# Mutating a nanobody against UreE

The target was the urease accessory protein UreE from Ruminococcus.

Target sequence: MIAEKVIGNLAEITPSVELDTVKLDWFEAEKKRIRKTTTGGRDIGIAIDETLKDGDVIYLDDQLCVAVKLTSCPLLKIKVHTMQEMGRLCFEIGNRHLSLKISEDNVLIPHDAPTEKHLKNLGFSCESVIGRFDDFIVCKAHGHDHGHSHAHSHEHSHERS

Starting nanobody, numbered sequentially along the chain: QVQLVESGGGLVQAGGSLRLSCAASGFIFRYAIMAWYRQAPGKQRELVAAIGYDGDTEYADFVKGRFTISRGNAKNTVYLQMNSLSVEDTAVYYCATKMLLPGRSIYDYWGQGTQVTVSS

Here is the predicted structure of the unmutated complex.
């Protein structure tokens, strides 16, 4: 089966037919094209131009509804108390090219031990938690030469599949 | 055939409590987002509370912690525990679900309603 559009979300609507789910990690939810096997053992090709959210309905026919289920993952929760702390924290995370979720008094990132050590050395309060990473700001690679210095001396061979 | 049947309404004194139940049939209840709405005479129907298939809840601001929505998937039933009732809570209470049908149409299903009357 092929999914090309988000039809709705289980947070807002009840499916009228049998529900199957496709489990995605948070980084898979950003991909434009991916092939998966559903929880019910069905093959599905996903070609959707938007970042998928937990509960997104991506396929519907007379017999079957398929929705996204985001898996829980290790997260780092960083507590902040001021706008200045938030600004500094998000700059540090962005400089490391990490995706982040900003809340009123904290930031969540996927757990990364080197980043945890760095942030603790800067005095941030970090807590490891298990949870769903959704509604985050994607750190997309820029074109080269502008905040990305992969150009070491002479190479352009850092492009990999 | 989708059916939603509310029960547990009645007359209660201000400050009292009631527990509403909604028995559901004709659809796969464990997938459902279920909601309670209310309508007082001369007013528009308004959301009271909703509960998702995963147990997440949402409440209207006027609830102010007085009501609790819950679900019993084994019994295909959604509940509304109403505490600290006041005259302003007098209304017909409806159980509802919004269904995504084949062909991608969306249809609202409603129960018949149950009357809640709060006397001072």
């Amino acid at each position: 089966m092929i999914a090309e559009k988000v039809i709705g979300n289980l947070a807002e609507i009840t499916p009228s037919v049998e529900l199957d789910t496709v489990k995605l990690d948070w980084f898979e939810a950003e991909k434009k094209r991916i092939r998966k096997t559903t929880t019910g053992g069905r093959d599905i090709g996903i070609a959707i131009d938007e970042t998928l959210k937990d509960g997104d309905v991506i396929y519907l026919d007379d017999q079957l509804c398929v929705a996204v289920k985001l898996t829980s993952c290790p997260l780092l929760k960083i507590k902040v108390h001021t706008m200045q702390e938030m600004g500094r924290l998000c700059f540090e995370i962005g400089n490391r090219h990490l995706s982040l979720k900003i809340s009123e008094d904290n930031v969540l990132i996927p757990h990364d031990a080197p980043t945890e050590k760095h942030l603790k050395n800067l005095g941030f309060s970090c807590e490891s938690v298990i949870g769903r990473f959704d509604d985050f700001i994607v750190c997309k690679a820029h074109g080269h030469d502008h905040g990305h210095s992969h150009a070491h001396s002479h190479e352009h061979s850092h492009e990999r599949s | 055939q989708v059916q939603l049947v509310e029960s547990g309404g009645g007359l209660v004194q201000a400050g009292g409590s009631l527990r509403l139940s909604c028995a559901a049939s004709g659809f796969i209840f464990r997938y459902a987002i279920m909601a309670w709405y209310r309508q007082a005479p001369g007013k528009q129907r308004e959301l009271v509370a909703a509960i998702g298939y995963d147990g997440d809840t949402e409440y209207a601001d006027f609830v102010k912690g007085r009501f609790t929505i819950s679900r019993g998937n084994a019994k295909n039933t959604v509940y509304l525990q109403m505490n600290s009732l006041s005259v302003e809570d007098t209304a017909v209470y409806y159980c509802a679900t919004k269904m995504l049908l084949p062909g991608r149409s969306i249809y609202d299903y409603w129960g018949q309603g149950t009357q809640v009357t709060v006397s001072s």

All structures and changes in binding described here were predicted by computation, and none was confirmed by measurement.

Variant 1. Y31H and I33V, both in CDR1, left predicted binding about the same, so the starting design was retained. Histidine still lay against the target's P15, E18 and L19 and kept tyrosine's hydrogen bond to the L19 backbone, but lost the one to E18. Valine preserved the backbone hydrogen bond from position 33 to target T14 while giving up isoleucine's contacts with target E12 and I13. The lost interactions appeared dispensable in this combination.

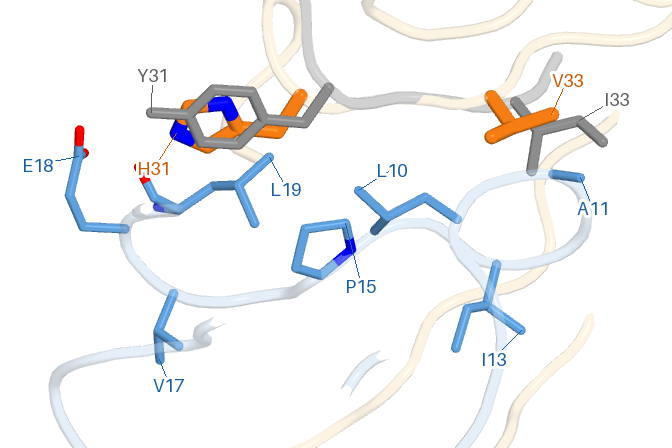
Y31H and I33V near target L10, A11, I13, P15, E18 and L19, with old side chains in gray, new ones in orange and target residues in blue. Each close-up shows one of several predicted models, with close polar atoms joined by dashes; the text follows the consensus of the predictions, so the two can differ.

Variant 2. The CDR3 mutations L101N and R104K were predicted to diminish binding relative to the starting design. Asparagine formed a hydrogen bond to target S16, which leucine had only grazed. Lysine rested on target I7 as arginine had, but brought its positive charge close to target K5. Binder P102 gained contact with target D61, while binder R30 and Y31 lost their salt bridge and hydrogen bond to target E18. Those losses and the charge repulsion may have outweighed the gains.

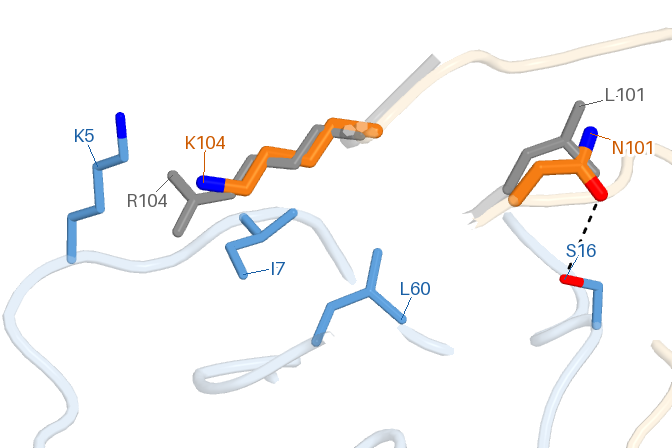
L101N and R104K beside target K5, I7, S16 and L60.

Variant 3. F27R with I33L, in CDR1, gave a poorer predicted binder than the starting design. Position 27 remained peripheral, brushing target E18 instead of T14. Leucine kept the backbone bond to target T14, but its side chain met A11 and E12 where isoleucine had met E12 and I13. Binder Y31 lost its hold on target E18, and binder D54 paired with target R132 while approaching the target's own D54. With such mixed changes, neither mutation could be singled out.

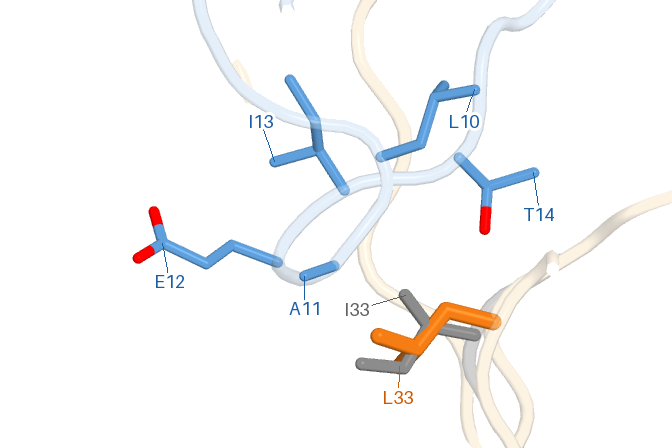
I33L alongside the target stretch from L10 to T14.

Variant 4. Y31V in CDR1 and P102D in CDR3 were strongly disfavored by the calculation. No reliable complex emerged, so only the old contacts could be interpreted. Tyrosine had covered target P15, E18 and L19, and proline had leaned on target D62. Aspartate would remove proline's restraint on the loop and could place one carboxylate beside another, while a short, branched valine might fit the tyrosine site poorly.

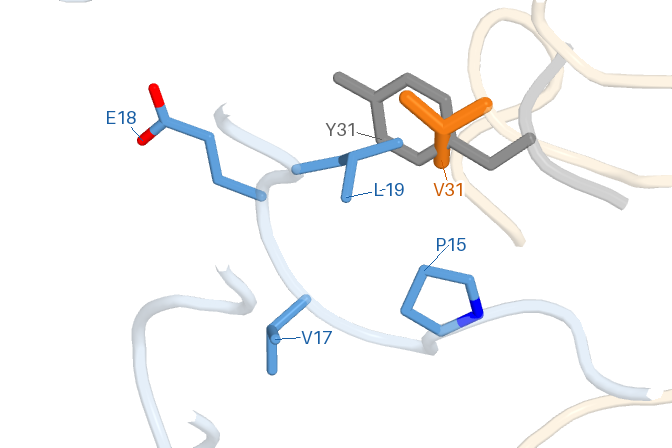
Y31V with target P15, V17, E18 and L19.

Variant 5. Combining Y31F in CDR1 with M99N in CDR3 was predicted to diminish binding sharply, and the nanobody could not be placed with confidence. Phenylalanine lacks the hydroxyl that lets a tyrosine side chain form hydrogen bonds. Asparagine is shorter and more polar than the methionine that had lain across target T14 and S16. Either loss could have mattered, and the pairing did not separate them.

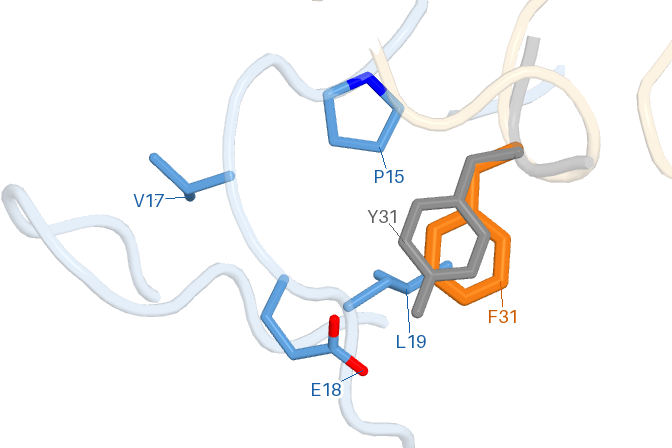
Y31F laid onto the earlier design's pose, near target P15, V17, E18 and L19.

Variant 6. A far poorer predicted binder resulted from Y31L in CDR1 and L100M in CDR3, with no trustworthy binding geometry. In the starting design, L100 had nestled among target I7, I13 and L60 while its backbone bonded to those of target T14 and S16. Methionine is also hydrophobic, but its flexible, unbranched chain might have supported that arrangement less well. The simultaneous loss of the tyrosine contacts left the cause open.

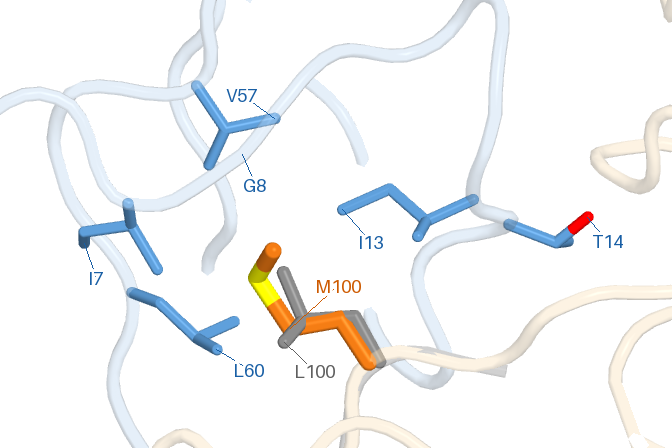
L100M among target I7, G8, I13, T14, V57 and L60.

Variant 7. A32N in CDR1 together with M99R in CDR3 was heavily disfavored, and the calculation did not settle on a docked arrangement. Both original residues had touched target T14, with methionine also reaching S16. Since T14 was additionally hydrogen bonded by binder residues 33, 97, 98 and 100, larger polar side chains may have crowded a closely surrounded part of the target loop.

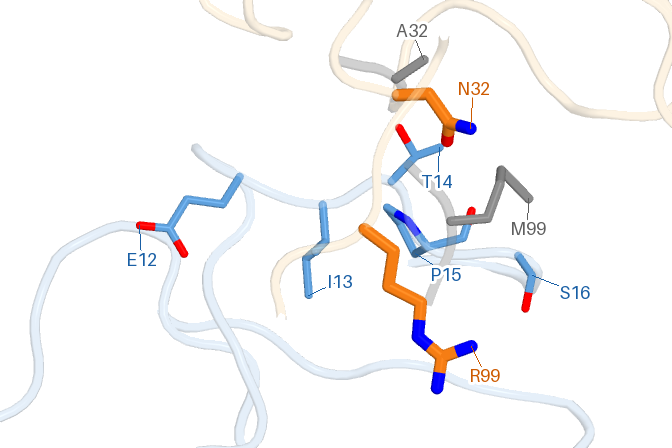
A32N and M99R laid onto the earlier design's pose, beside target E12 through S16.

Variant 8. Y31I in CDR1 and P102N in CDR3 were predicted to bind far less well than the starting design, which remained the best design so far. The modelled complex was too uncertain to read. Isoleucine, like valine, branches close to the backbone and could not reproduce tyrosine's side-chain hydrogen bonds. Asparagine brought no charge toward target D62, so any cost at position 102 more plausibly came from losing proline's shape and rigidity.

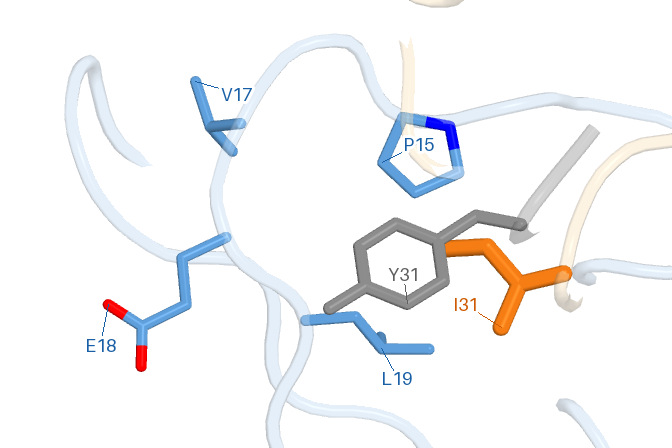
Y31I near target P15, V17, E18 and L19.

Variant 9. The CDR1 pair Y31N and I33V was predicted to boost binding and became the best design so far. Asparagine touched target P15 and L19 without tyrosine's hydrogen bonds or its contact with E18, and binder R30 lost its salt bridge to that glutamate. Valine retained contact with target E12 and the backbone bond to T14. These contacts did not explain the gain. However, variant 1 also carried V33, so the comparison showed that the calculation preferred asparagine to histidine at position 31.

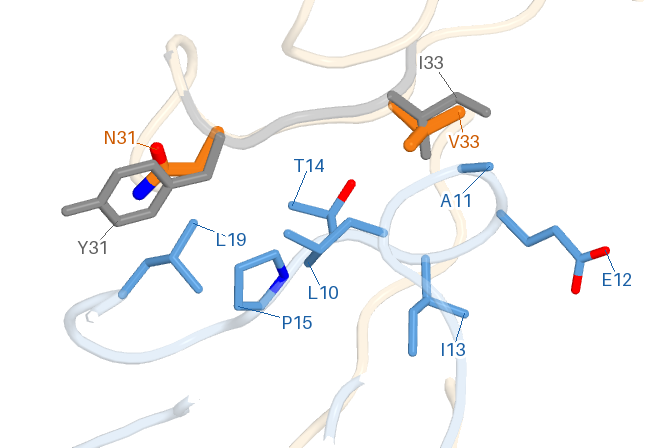
Y31N and I33V against target L10 through P15 and L19.

Variant 10. G52T and D56E, in CDR2, were favored over variant 9, and both were carried forward. Neither original residue had made a lasting contact with the target. Threonine now met target A11, and the longer glutamate reached target R132 to form a salt bridge, although it also lay near the negatively charged target D54. Binder Y53 gained contact with target L19, and binder D54 paired with target K69. The benefit probably came from engaging CDR2 more fully, with its acids facing basic target residues.

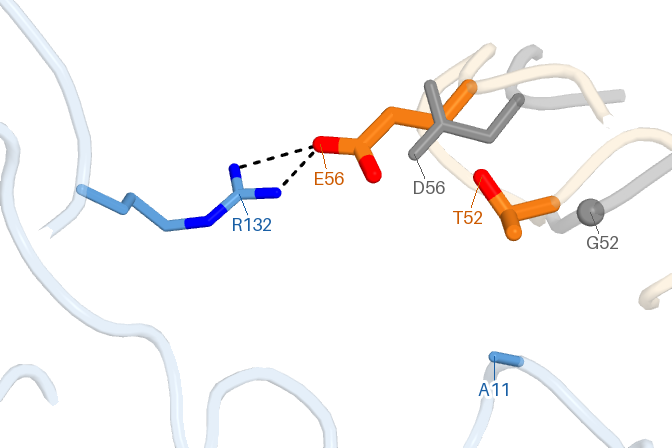
G52T and D56E with target A11 and R132.

Variant 11. V33N in CDR1 and the reversion E56D in CDR2 made a much poorer predicted binder than variant 10, and no dependable pose was found. Valine had been lying against target A11, E12 and I13, where a polar amide might be costly to bury. Shortening the acid at position 56 could also have put target R132 out of reach.

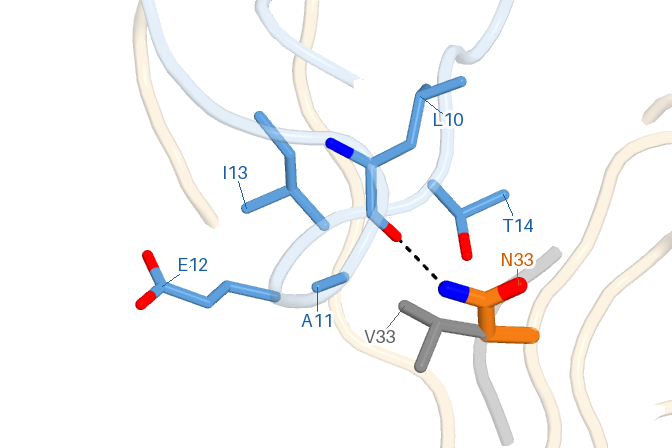
V33N beside target L10, A11, E12, I13 and T14.

Variant 12. Binder mutations D54A in CDR2 and L101I in CDR3 were disfavored relative to variant 10. Alanine removed the repulsion from target D54, but also the salt bridge to target K69, and binder Y53 came away from target L19. Isoleucine only skimmed target S16 and L60, much as leucine had, though binder P102 gained contact with target D61. The pattern suggested that the binder's aspartate was worth keeping despite its acidic neighbour.

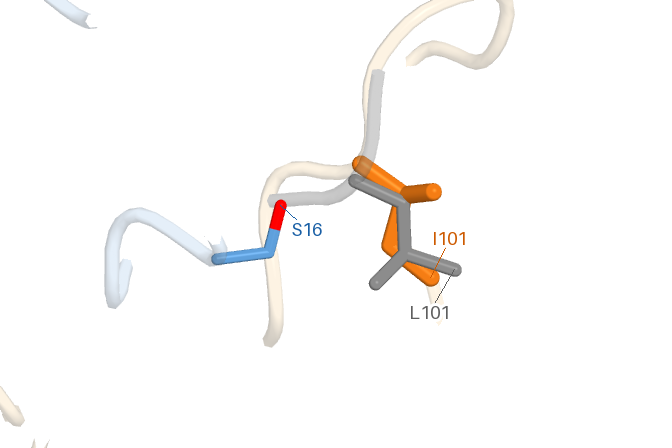
L101I next to target S16.

Variant 13. With I28R in CDR1 and M99Q in CDR3, predicted binding fell far below that of the best design so far. Arginine kept isoleucine's contact with target V17 and added a hydrogen bond to the S16 backbone. Glutamine still touched target T14 but lost methionine's contact with S16. Further hydrogen bonds appeared from binder N31 to the target V17 backbone and from the binder K98 backbone to target T14. The contacts accounted poorly for so large a drop, although replacing two hydrophobic side chains with polar ones may have carried a desolvation cost.

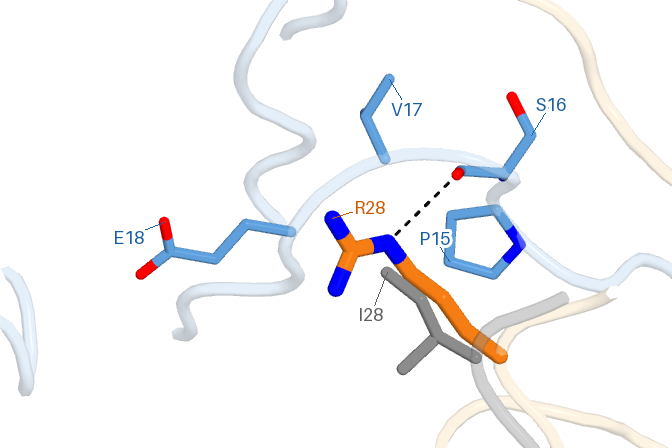
I28R near target P15, S16, V17 and E18.

Variant 14. T52I in CDR2 and L100H in CDR3 were predicted to diminish binding greatly, leaving the nanobody without a credible placement. Isoleucine added bulk where threonine had met target A11. Histidine put a polar ring where leucine had fitted among target I7, I13 and L60. Together with variant 6, this suggested that the hydrophobic patch preferred leucine, though position 100 had not been changed alone in either case.

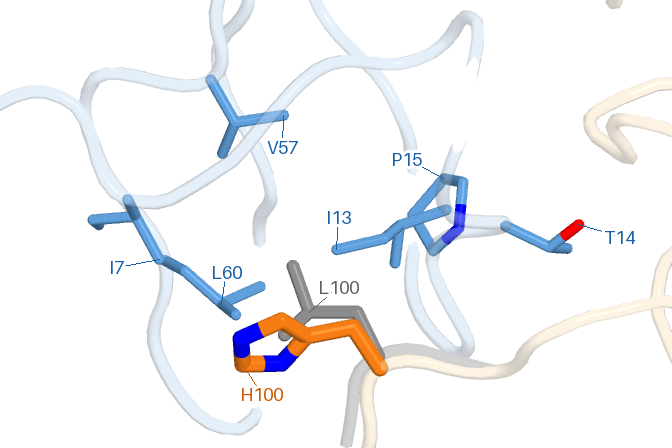
L100H among target I7, I13, T14, P15, V57 and L60.

Variant 15. The CDR1 reversion N31Y, paired with R104L in CDR3, produced a poorer predicted binder than variant 10. Tyrosine touched target E18 as well as P15 and L19 but did not recover its original hydrogen bonds, and binder Y53 lost contact with L19. Leucine stayed on target I7 without arginine's repulsion from K5, and binder E56 no longer lay close to target D54. Relieving those like charges was not enough, perhaps because the bulky tyrosine disturbed the fit around target L19.

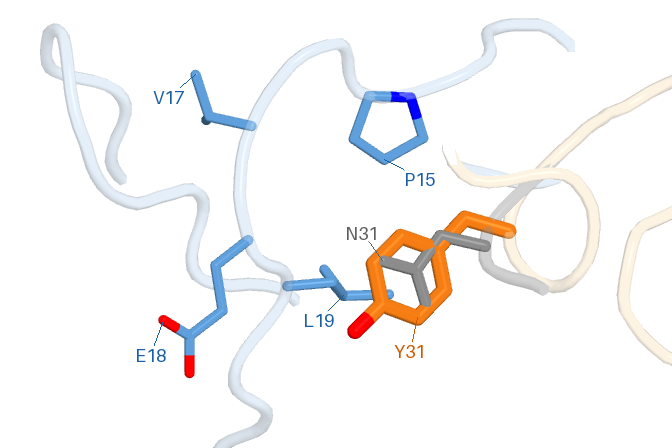
N31Y with target P15, V17, E18 and L19.

Variant 16. M99D and R104G, both in CDR3, were disfavored by the calculation. Aspartate made only glancing contact with target T14, P15 and S16, where methionine had rested on T14 and S16. Glycine removed the charge near target K5 but also gave up the contact with I7, merely brushing L60. Binder I106 picked up target I13, which apparently did not make up for the packing lost at the mutated positions.

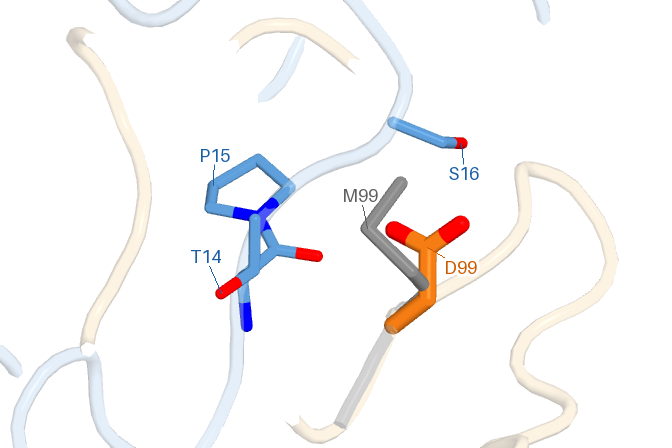
M99D beside target T14, P15 and S16.

Variant 17. Y53L and E56Y in CDR2 made no clear difference to predicted binding, and variant 10 remained the best design so far. Leucine held on to target L10 but not L19, and binder V33 lost contact with target I13. Tyrosine at position 56 replaced the salt bridge to target R132 with a hydrogen bond and removed the repulsion from target D54. The gains and losses may have roughly cancelled.

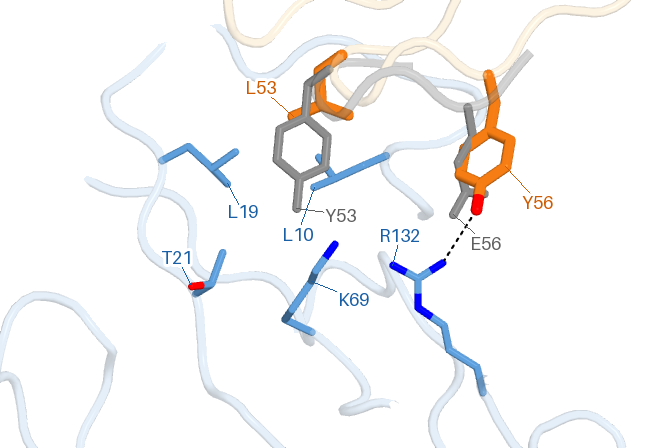
Y53L and E56Y with target L10, L19, T21, K69 and R132.

Variant 18. M99I and L101Y, in CDR3, were predicted to boost binding over variant 10, and both were kept. Isoleucine preserved methionine's contacts with target T14 and S16 using a less flexible hydrophobic side chain. Tyrosine settled against target S16, which leucine had scarcely reached. Binder N31 gained a hydrogen bond to the target V17 backbone, the binder K98 backbone gained one to target T14, and binder P102 met target D61. Because those secondary contacts had also appeared in disfavored variants, improved packing around S16 seemed the likelier explanation, with the credit unresolved between the two mutations.

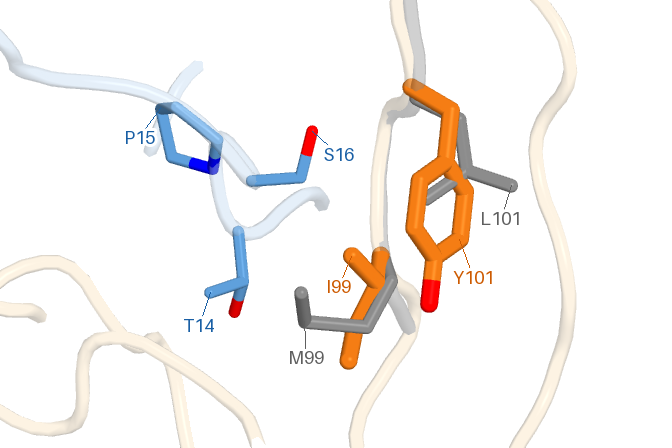
M99I and L101Y against target T14, P15 and S16.

Variant 18 was the best design overall, carrying Y31N, I33V, G52T, D56E, M99I and L101Y. It was a far better predicted binder than the starting nanobody, and its interface was modelled with confidence.

Final sequence: QVQLVESGGGLVQAGGSLRLSCAASGFIFRNAVMAWYRQAPGKQRELVAAITYDGETEYADFVKGRFTISRGNAKNTVYLQMNSLSVEDTAVYYCATKILYPGRSIYDYWGQGTQVTVSS

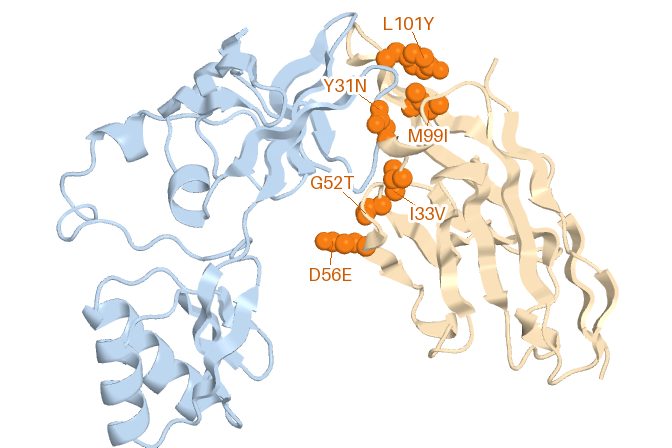
The whole final complex, with the target in pale blue, the binder in pale orange and side chains that differ from the start as orange spheres.

The predictions favored a binder that gripped the target loop around T14 and S16, using backbone hydrogen bonds from binder positions 33, 98 and 100 and a further bond from T97. Around this core they favored nonpolar side chains: leucine at 100 against target I7, I13 and L60, isoleucine at 99, valine at 33, alanine at 32 and isoleucine at 28 against target V17. The preferred combination also had a compact asparagine at binder position 31, tyrosine at 101 against target S16, proline at 102 and arginine at 104 reaching target I7. In CDR2, it had threonine at 52, tyrosine at 53 across target L10 and L19, and acids at 54 and 56 facing target K69 and R132, although leucine at 53 with tyrosine at 56 did about as well.

The changes to avoid, by these predictions, were polar or charged residues at binder position 99, replacement of L100 or P102, and loss of the acid at 54. Variants with valine, isoleucine, leucine or phenylalanine at 31, or asparagine at 32 or 33, were also strongly disfavored. Since mutations always came in pairs, these preferences remain inferences. Overall, extra hydrogen bonds or relief of charge repulsion did not reliably improve predicted binding when close packing on the target was lost.